The target was a DUF385 domain-containing protein from Actinomycetota, possibly just one domain of it.

Target sequence: MLKVEGDLLRYNMNWLENLGAFGRDPKAKISDLNSVTRHKNPWTTEVLRGIRAPGTGFPFLIMLGTMWHRRGRDFCVVYKRNPVLILEFNGAGFKRWVIPDTRENLEVLKSAKPRVDLPE

Starting nanobody, numbered sequentially along the chain: QVQLVESGGGLVQAGDSLRLSCAASGRTFSILTMGWFRQAPGKERERVASINVGSGRTDYADSVKGRFTISRDNAKRTLYLQMNTLKPEDTAVYYCAALTLELEDYWGQGTQVTVSS

Computed backbone of the complex, before any changes:
Amino acid sequence: MLKVEGDLLRYNMNWLENLGAFGRDPKAKISDLNSVTRHKNPWTTEVLRGIRAPGTGFPFLIMLGTMWHRRGRDFCVVYKRNPVLILEFNGAGFKRWVIPDTRENLEVLKSAKPRVDLPE
Amino acid sequence: QVQLVESGGGLVQAGDSLRLSCAASGRTFSILTMGWFRQAPGKERERVASINVGSGRTDYADSVKGRFTISRDNAKRTLYLQMNTLKPEDTAVYYCAALTLELEDYWGQGTQVTVSS
């Protein structure tokens, strides 16, 4: 679930995600957030791009962890065929976060008052 | 419907080695990823190591890289953590964990590891 920590966004992984994603909670400055887009079907090459780093993956069921792409690393949390939000960042770290499109995550984004348009 | 039971903890001296075991039972065919976590007194639980059951790929927390090795015996359905060059900061309760196809996480009861200086 997303959290706001001062001027940072953090994806706070639950224990299942912590076990399966082979990494730490990503953090990024709210000011580095460049765009947020909604994707109804996460199992496309637009959403899940490049090559999987070690983590947990099973087609159409789960994708937890990092994907390596020429344009940067993506942090991915995908369950079943549920919609996702793609958060794109400028700066160091992950280029994109692919996270569940939940009311809770969207409300945290809205509370952060980013300089980008948010999906409804 | 997965049960996990850890064993092999104990009291050791700094520099010693110790091997933890985790016996898995129940619907073990559904397990995608297993790992070891630890929790020291007054600290948050942290991931120590993970292993993908299918591919065998592993990942380690920075604090244990080069000292700890996660492995799994598929025939015995047992997860291991080989801990070498133990330090007092490795003192914790160690937990075995599994992530399944049903998207559930299962946990053992934990085994105490105490490393004296």

The structures were modelled rather than measured, so every effect on binding described here is a prediction.

## Step 1: D59E and L103F

With D59E in CDR2 and L103F in CDR3, the nanobody was predicted to bind far worse than the starting design. Its Asp59 had rested against the target's Phe22, and its Leu103 against the target's Leu61, Ile62 and Lys80. The mutant could not be placed reliably on the target. Both replacements were larger and may have crowded the interface, but the pairing hid which one mattered.

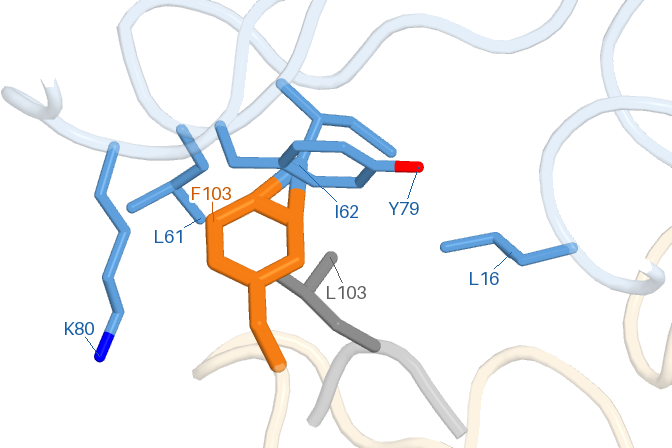
L103F beside the target's Leu16, Leu61, Ile62, Tyr79 and Lys80, with the old side chain gray, the new one orange and target residues blue. Dashes in these pictures mark polar contacts in a single prediction; the text goes by what most predictions agree on, which may be fewer bonds.

## Step 2: G54A

G54A, in CDR2, came out ahead of the starting design in the prediction. Neither glycine nor alanine made a steady contact with the target, and the binder's Leu99 lost its contact with the target's Leu19, so the contacts did not explain the gain. Alanine allows fewer backbone conformations than glycine and may have steadied the loop. This became the best design so far, and G54A was carried forward.

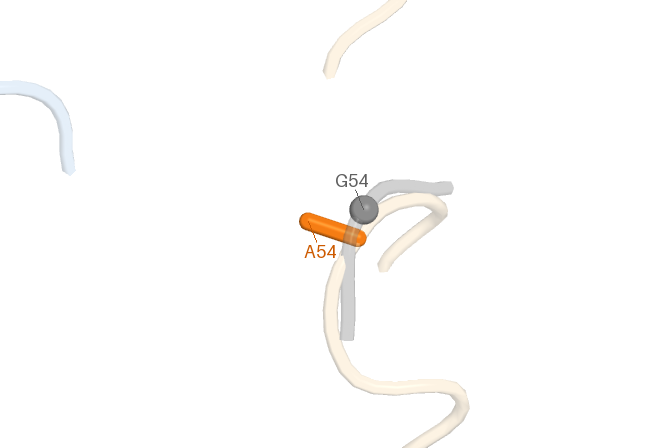
G54A, with no target residue close enough to be drawn.

## Step 3: S50L

The CDR2 mutation S50L was predicted to bind much more weakly than the best design so far. The binder's Ser50 had hydrogen-bonded to the backbone of the target's Leu19 while lying against Phe22. Leucine cannot make that bond with its side chain and needs more room, which may be why no dependable complex emerged. Even among hydrophobic neighbours, a small polar residue can be the better fit.

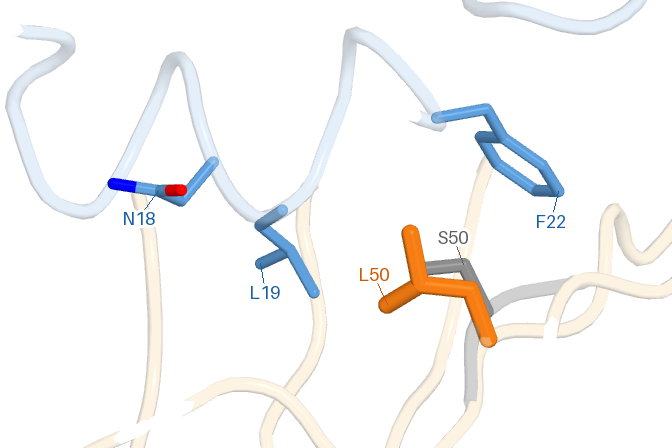
S50L with the target's Asn18, Leu19 and Phe22.

## Step 4: D59R

D59R put the design far behind in the prediction. It replaced the short, acidic CDR2 side chain next to the target's Phe22 with a long, basic one, and the binding position became uncertain. The target's Arg24 was nearby, so charge repulsion was a plausible cause, as was the extra bulk.

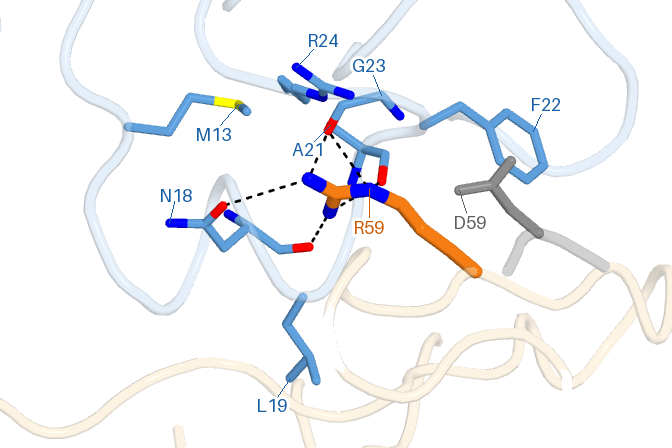
D59R with the target's Met13, Asn18, Leu19, Ala21, Phe22, Gly23 and Arg24.

## Step 5: L32T

In CDR1, L32T was predicted to bind far worse than the best design so far. The binder's Leu32 had leaned on the target's Thr56, whereas the threonine version had no well-defined placement. A shorter, more polar side chain probably covered this patch less well.

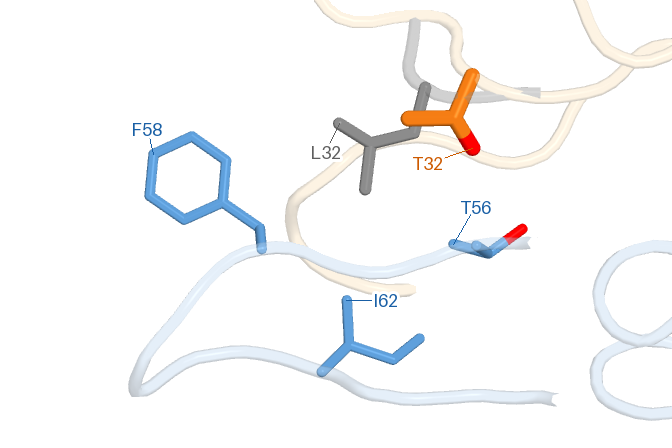
L32T with the target's Thr56, Phe58 and Ile62.

## Step 6: L103Y

The nanobody carrying L103Y came out far behind in the prediction. Its Leu103 had nestled against the target's Leu61, Ile62 and Lys80, but with tyrosine the model could not settle on a complex. This mutation stood alone, and together with the phenylalanine in step 1 it suggested that a large aromatic ring fitted poorly at this point in CDR3.

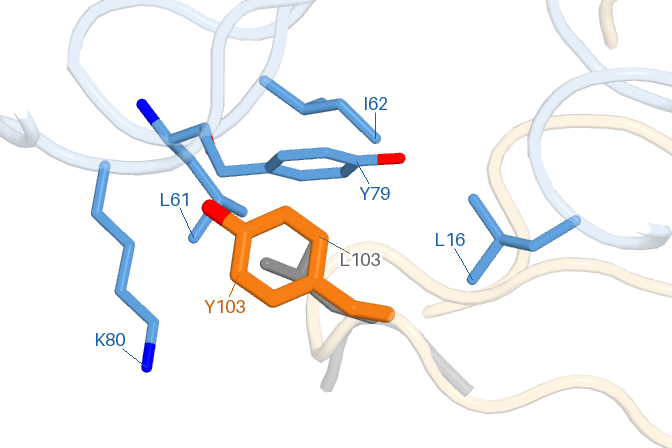
L103Y laid onto the earlier design's pose, with the target's Leu16, Leu61, Ile62, Tyr79 and Lys80.

## Step 7: A98V and L101D

Combining A98V and L101D, both in CDR3, gave a design predicted to bind much more weakly. Valine at 98 only grazed the target's Leu19, as alanine had. The binder's Leu101 had lain against the target's Phe58 and Leu61, but aspartate kept just a faint touch on Leu61. The binder's Leu99 also lost the target's Thr56. A short, charged side chain offers little to a hydrophobic patch, though the valine may have shared the blame.

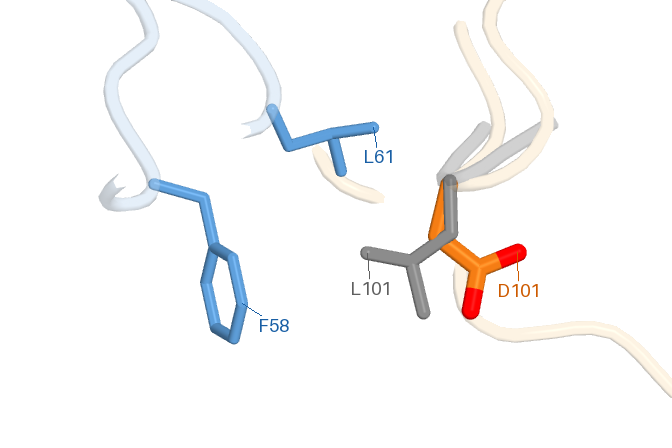
L101D with the target's Phe58 and Leu61.

## Step 8: G35F and L101N

G35F in CDR1, together with L101N, left the design far behind in the prediction, with no trustworthy arrangement on the target. The binder's Gly35 had just brushed the target's Leu19, perhaps leaving too little space for a ring. Asparagine at 101, meanwhile, offered less hydrophobic surface to the target's Phe58 and Leu61. Either mutation could have been responsible.

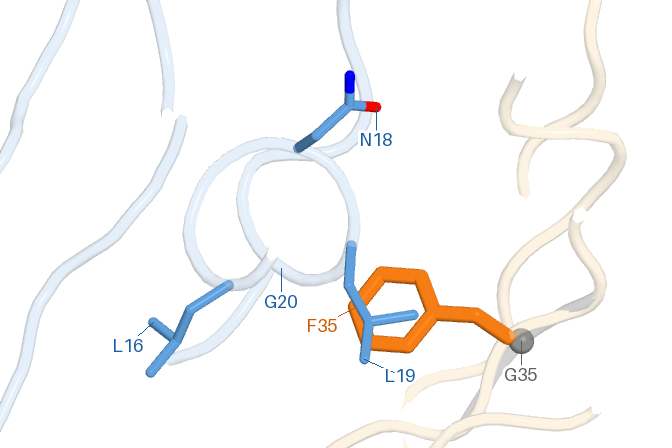
G35F laid onto the earlier design's pose, with the target's Leu16, Asn18, Leu19 and Gly20.

## Step 9: D59S and L101F

The pair D59S and L101F was predicted to bind far worse than the best design so far. Serine removed the binder's negative charge beside the target's Phe22, and phenylalanine brought a rigid ring to where leucine had met the target's Phe58 and Leu61. The resulting complex was too uncertain to show new contacts. Every replacement of Asp59 had now fared badly, although only arginine had been tried alone.

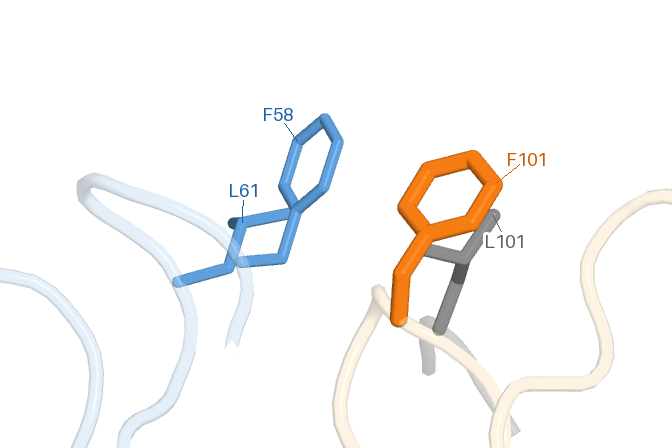
L101F with the target's Phe58 and Leu61.

## Step 10: G35E and L99I

With G35E and L99I, the nanobody came out far behind in the prediction and lacked a reliable binding position. Glutamate at 35 may have forced bulk and charge against the target's hydrophobic Leu19. In CDR3, Leu99 had contacted the target's Leu16 and Thr56, and isoleucine, which branches closer to the backbone, might not have reached them in the same way. The two effects could not be separated.

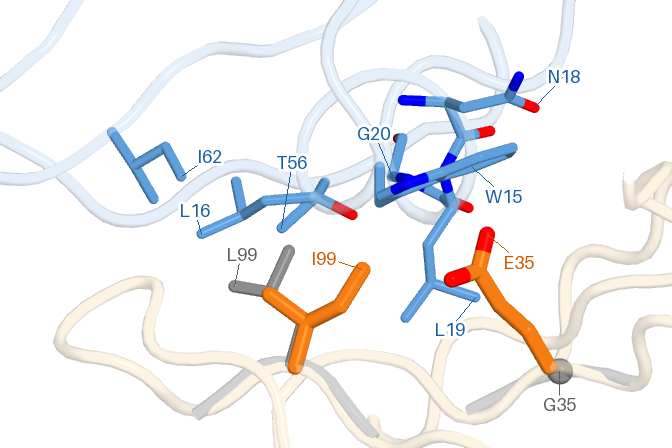
L99I and G35E laid onto the earlier design's pose, with the target's Trp15, Leu16, Asn18, Leu19, Gly20, Thr56 and Ile62.

## Step 11: L101R

L101R was predicted to bind more tightly than the best design so far. Arginine met the same target residues as leucine, Phe58 and Leu61, so no new partner accounted for the gain. Its long, flexible chain could plausibly cover them while leaving the charged tip in water or near the aromatic ring. Aspartate and asparagine were shorter and phenylalanine more rigid, but each had come with a second mutation, which limited the comparison. L101R was kept alongside G54A in the new best design so far.

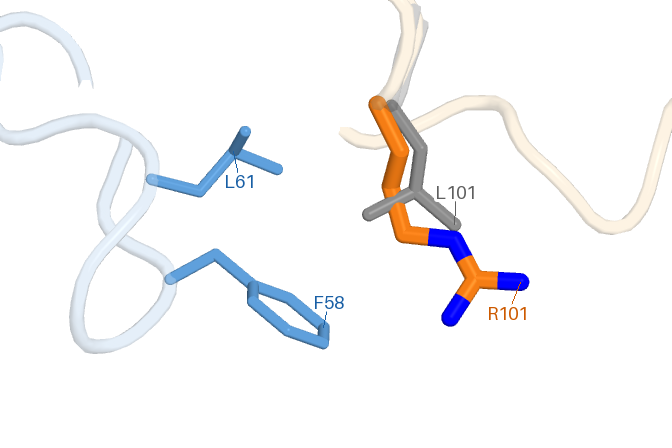
L101R with the target's Phe58 and Leu61.

## Step 12: F29S

F29S, in CDR1, came out about level in the prediction. Neither the large ring nor the small serine held a steady contact with the target, which probably explained why so big a chemical change mattered so little. The mutation was not kept.

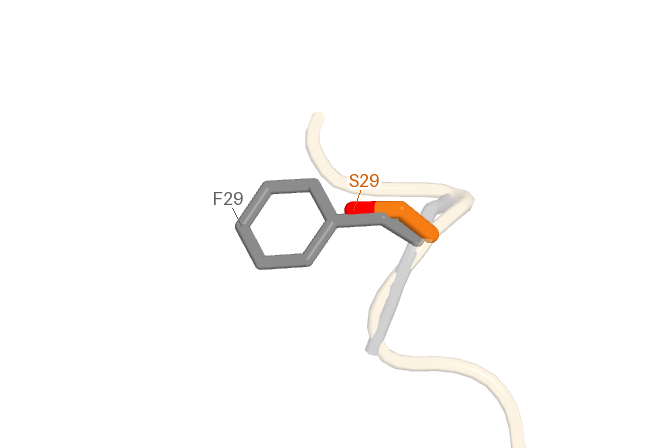
F29S, with no target residue near enough to be drawn.

## Step 13: T58S

The T58S mutant was predicted to bind about as well as the best design so far. Threonine and serine at this CDR2 position both only skimmed the target's Phe22, so the methyl group that distinguishes them apparently contributed little. The binder retained Thr58.

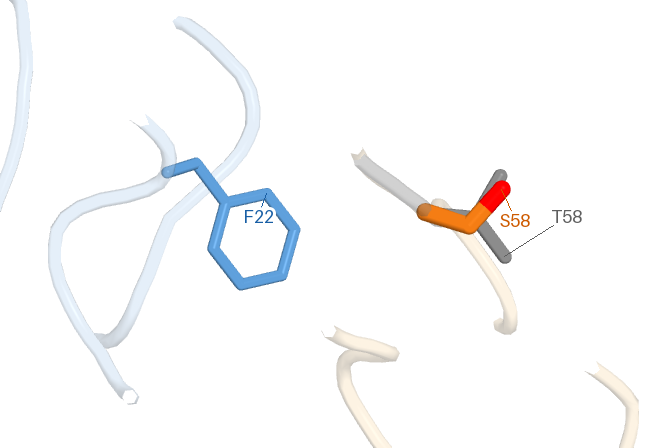
T58S with the target's Phe22.

## Step 14: I51L

Predicted binding was essentially unchanged by I51L. This CDR2 residue had only marginal contact with the target's Phe22 before and after, and the swap preserved its size and hydrophobic character. Ile51 stayed in the design.

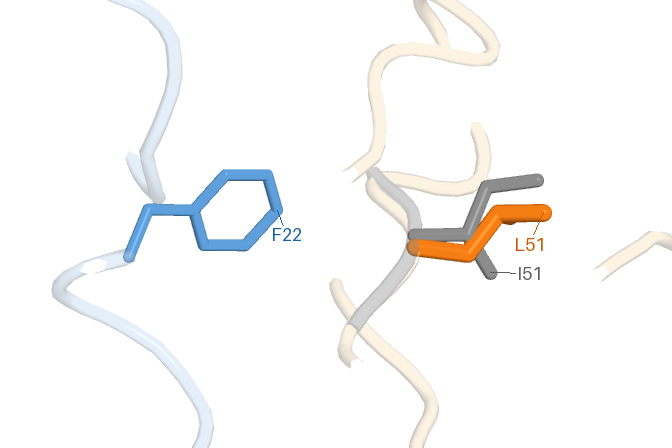
I51L with the target's Phe22.

## Step 15: A98W

A98W was predicted to bind much more weakly than the best design so far. Despite its size, tryptophan made no more than alanine's glancing contact with the target's Leu19. The differences appeared elsewhere. The binder's framework Arg47 gave up both its side-chain contact with the target's Asn18 and its hydrogen bond to that residue's backbone, and met Phe22 instead. The binder's Leu99 lost the target's Thr56, as it had in step 7 with valine at 98. Extra bulk here seemed to displace neighbouring contacts without adding any of its own.

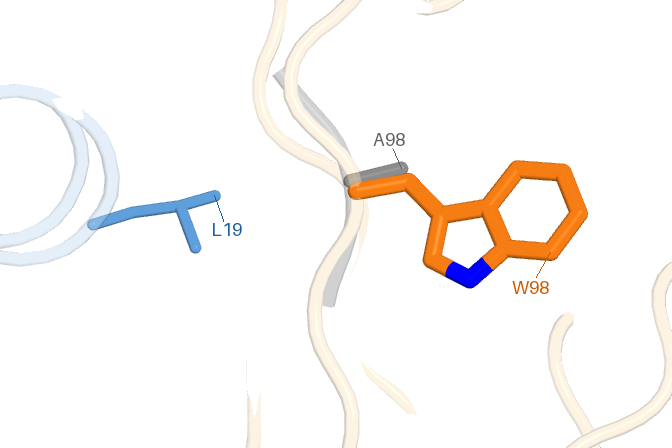
A98W with the target's Leu19.

## Step 16: L32G

L32G came out far behind in the prediction. Glycine removed the binder side chain that had met the target's Thr56, and no convincing complex was found. Taken with the threonine result in step 5, this suggested that CDR1 needed leucine's reach and hydrophobic surface here.

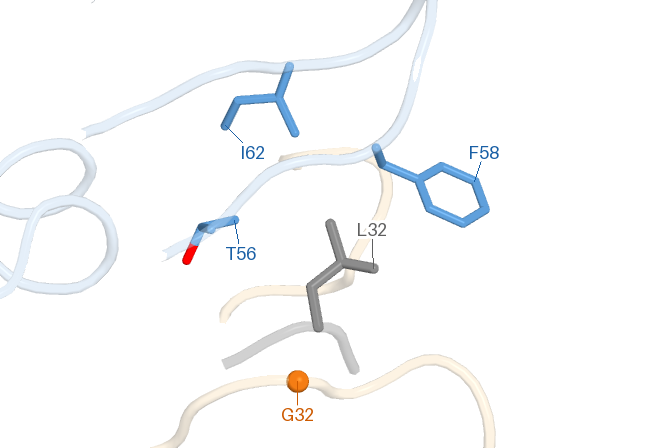
L32G with the target's Thr56, Phe58 and Ile62.

## Step 17: T33V

With T33V in CDR1, the nanobody was predicted to bind far worse. Its Thr33 had touched the target's Leu19 and Phe22 and hydrogen-bonded to Thr56, and valine kept only the Leu19 contact. The binder's Ser50 gained contact with Leu19, but its Phe37, Leu99 and Asp105 lost the target's Asn18, Thr56 and Leu16, respectively. Valine has nearly the shape of threonine, so the missing hydroxyl was the likely cause. Its hydrogen bond may have helped align much of the interface.

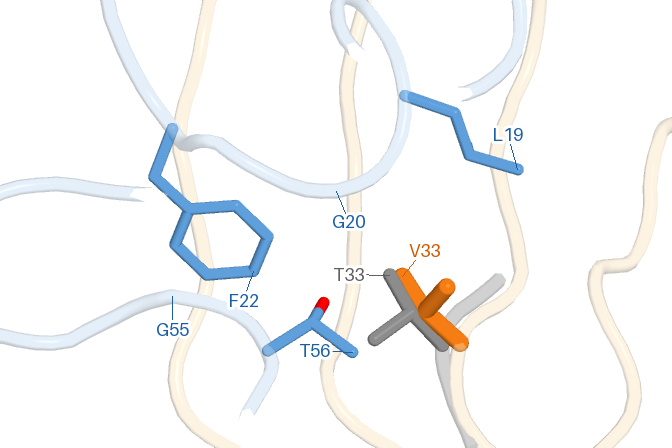
T33V with the target's Leu19, Gly20, Phe22, Gly55 and Thr56.

## Step 18: L103P and D105L

Two CDR3 mutations, L103P and D105L, together came out ahead of the best design so far in the prediction. At 103, proline kept the target's Ile62, gave up Leu61 and Lys80, and picked up Tyr79. At 105, aspartate had touched only the target's Leu16, while leucine reached Trp15 as well. The compact proline may have stiffened the loop, and leucine was a more natural partner than a carboxylate for those hydrophobic residues. Neither was tried alone, so the gain belonged to the pair, and both were kept.

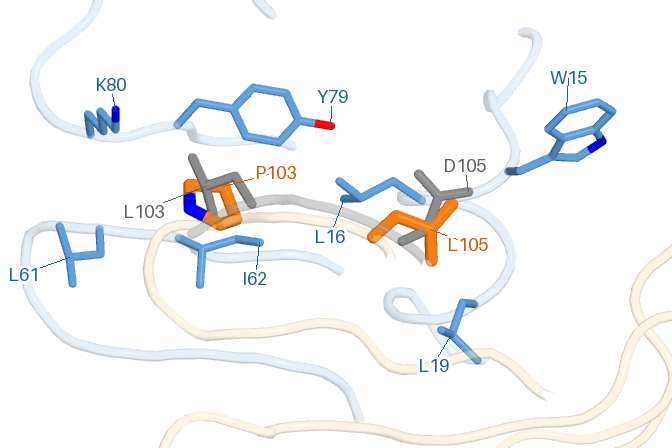
L103P and D105L with the target's Trp15, Leu16, Leu19, Leu61, Ile62, Tyr79 and Lys80.

## The final design and what this target wants

The best design overall carried G54A, L101R, L103P and D105L. It was predicted to bind far better than the starting nanobody, with a confidently modelled interface.

Final sequence: QVQLVESGGGLVQAGDSLRLSCAASGRTFSILTMGWFRQAPGKERERVASINVASGRTDYADSVKGRFTISRDNAKRTLYLQMNTLKPEDTAVYYCAALTREPELYWGQGTQVTVSS

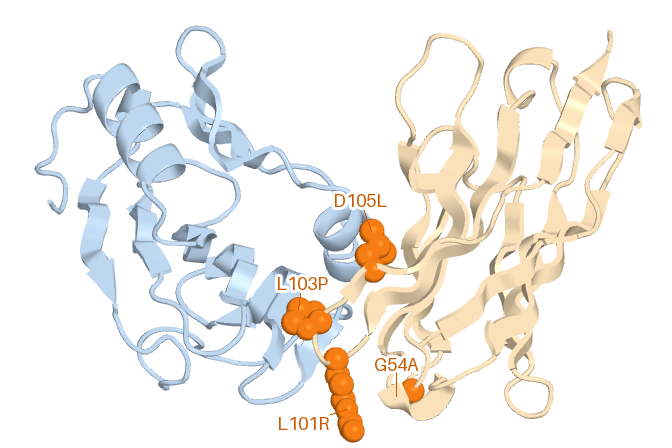
The whole final complex, with the target pale blue, the binder pale orange and the side chains that differ from the start shown as orange spheres.

The predictions favored hydrophobic cover for the target's Trp15, Leu16 and Leu19. The binder's Phe37, Leu99, Leu105 and Trp107 supplied it, with Arg45 also against Trp15. Across the target's Thr56, Phe58, Leu61, Ile62 and Tyr79, they favored leucine at binder positions 32 and 99, a long, flexible arginine at 101, and a compact proline at 103 when paired with Leu105.

They also favored keeping well-placed polar groups, especially the binder's Thr33 hydroxyl bonded to the target's Thr56, its small Ser50 bonded to the backbone of Leu19, and its Asp59, which ended up against Phe22 and bonded to the backbone of Gly23. The binder's Arg47 and Asn52 bonded to the target backbone at Asn18 and Gly55, its Arg57 lay against Pro54, and its Asp62 formed a salt bridge with Arg24, though none of these was tested by mutation. Away from the contacts, alanine was preferred to glycine at binder position 54, while the swaps at 29, 51 and 58 made little difference.

The binder changes to avoid, according to the predictions, were shrinking Leu32, removing the hydroxyl at 33, putting leucine at 50, reversing the charge at 59, and adding a large aromatic at 98 or 103. Larger residues at 35 and short polar ones at 101 also looked unfavorable, but that evidence came only from paired mutations.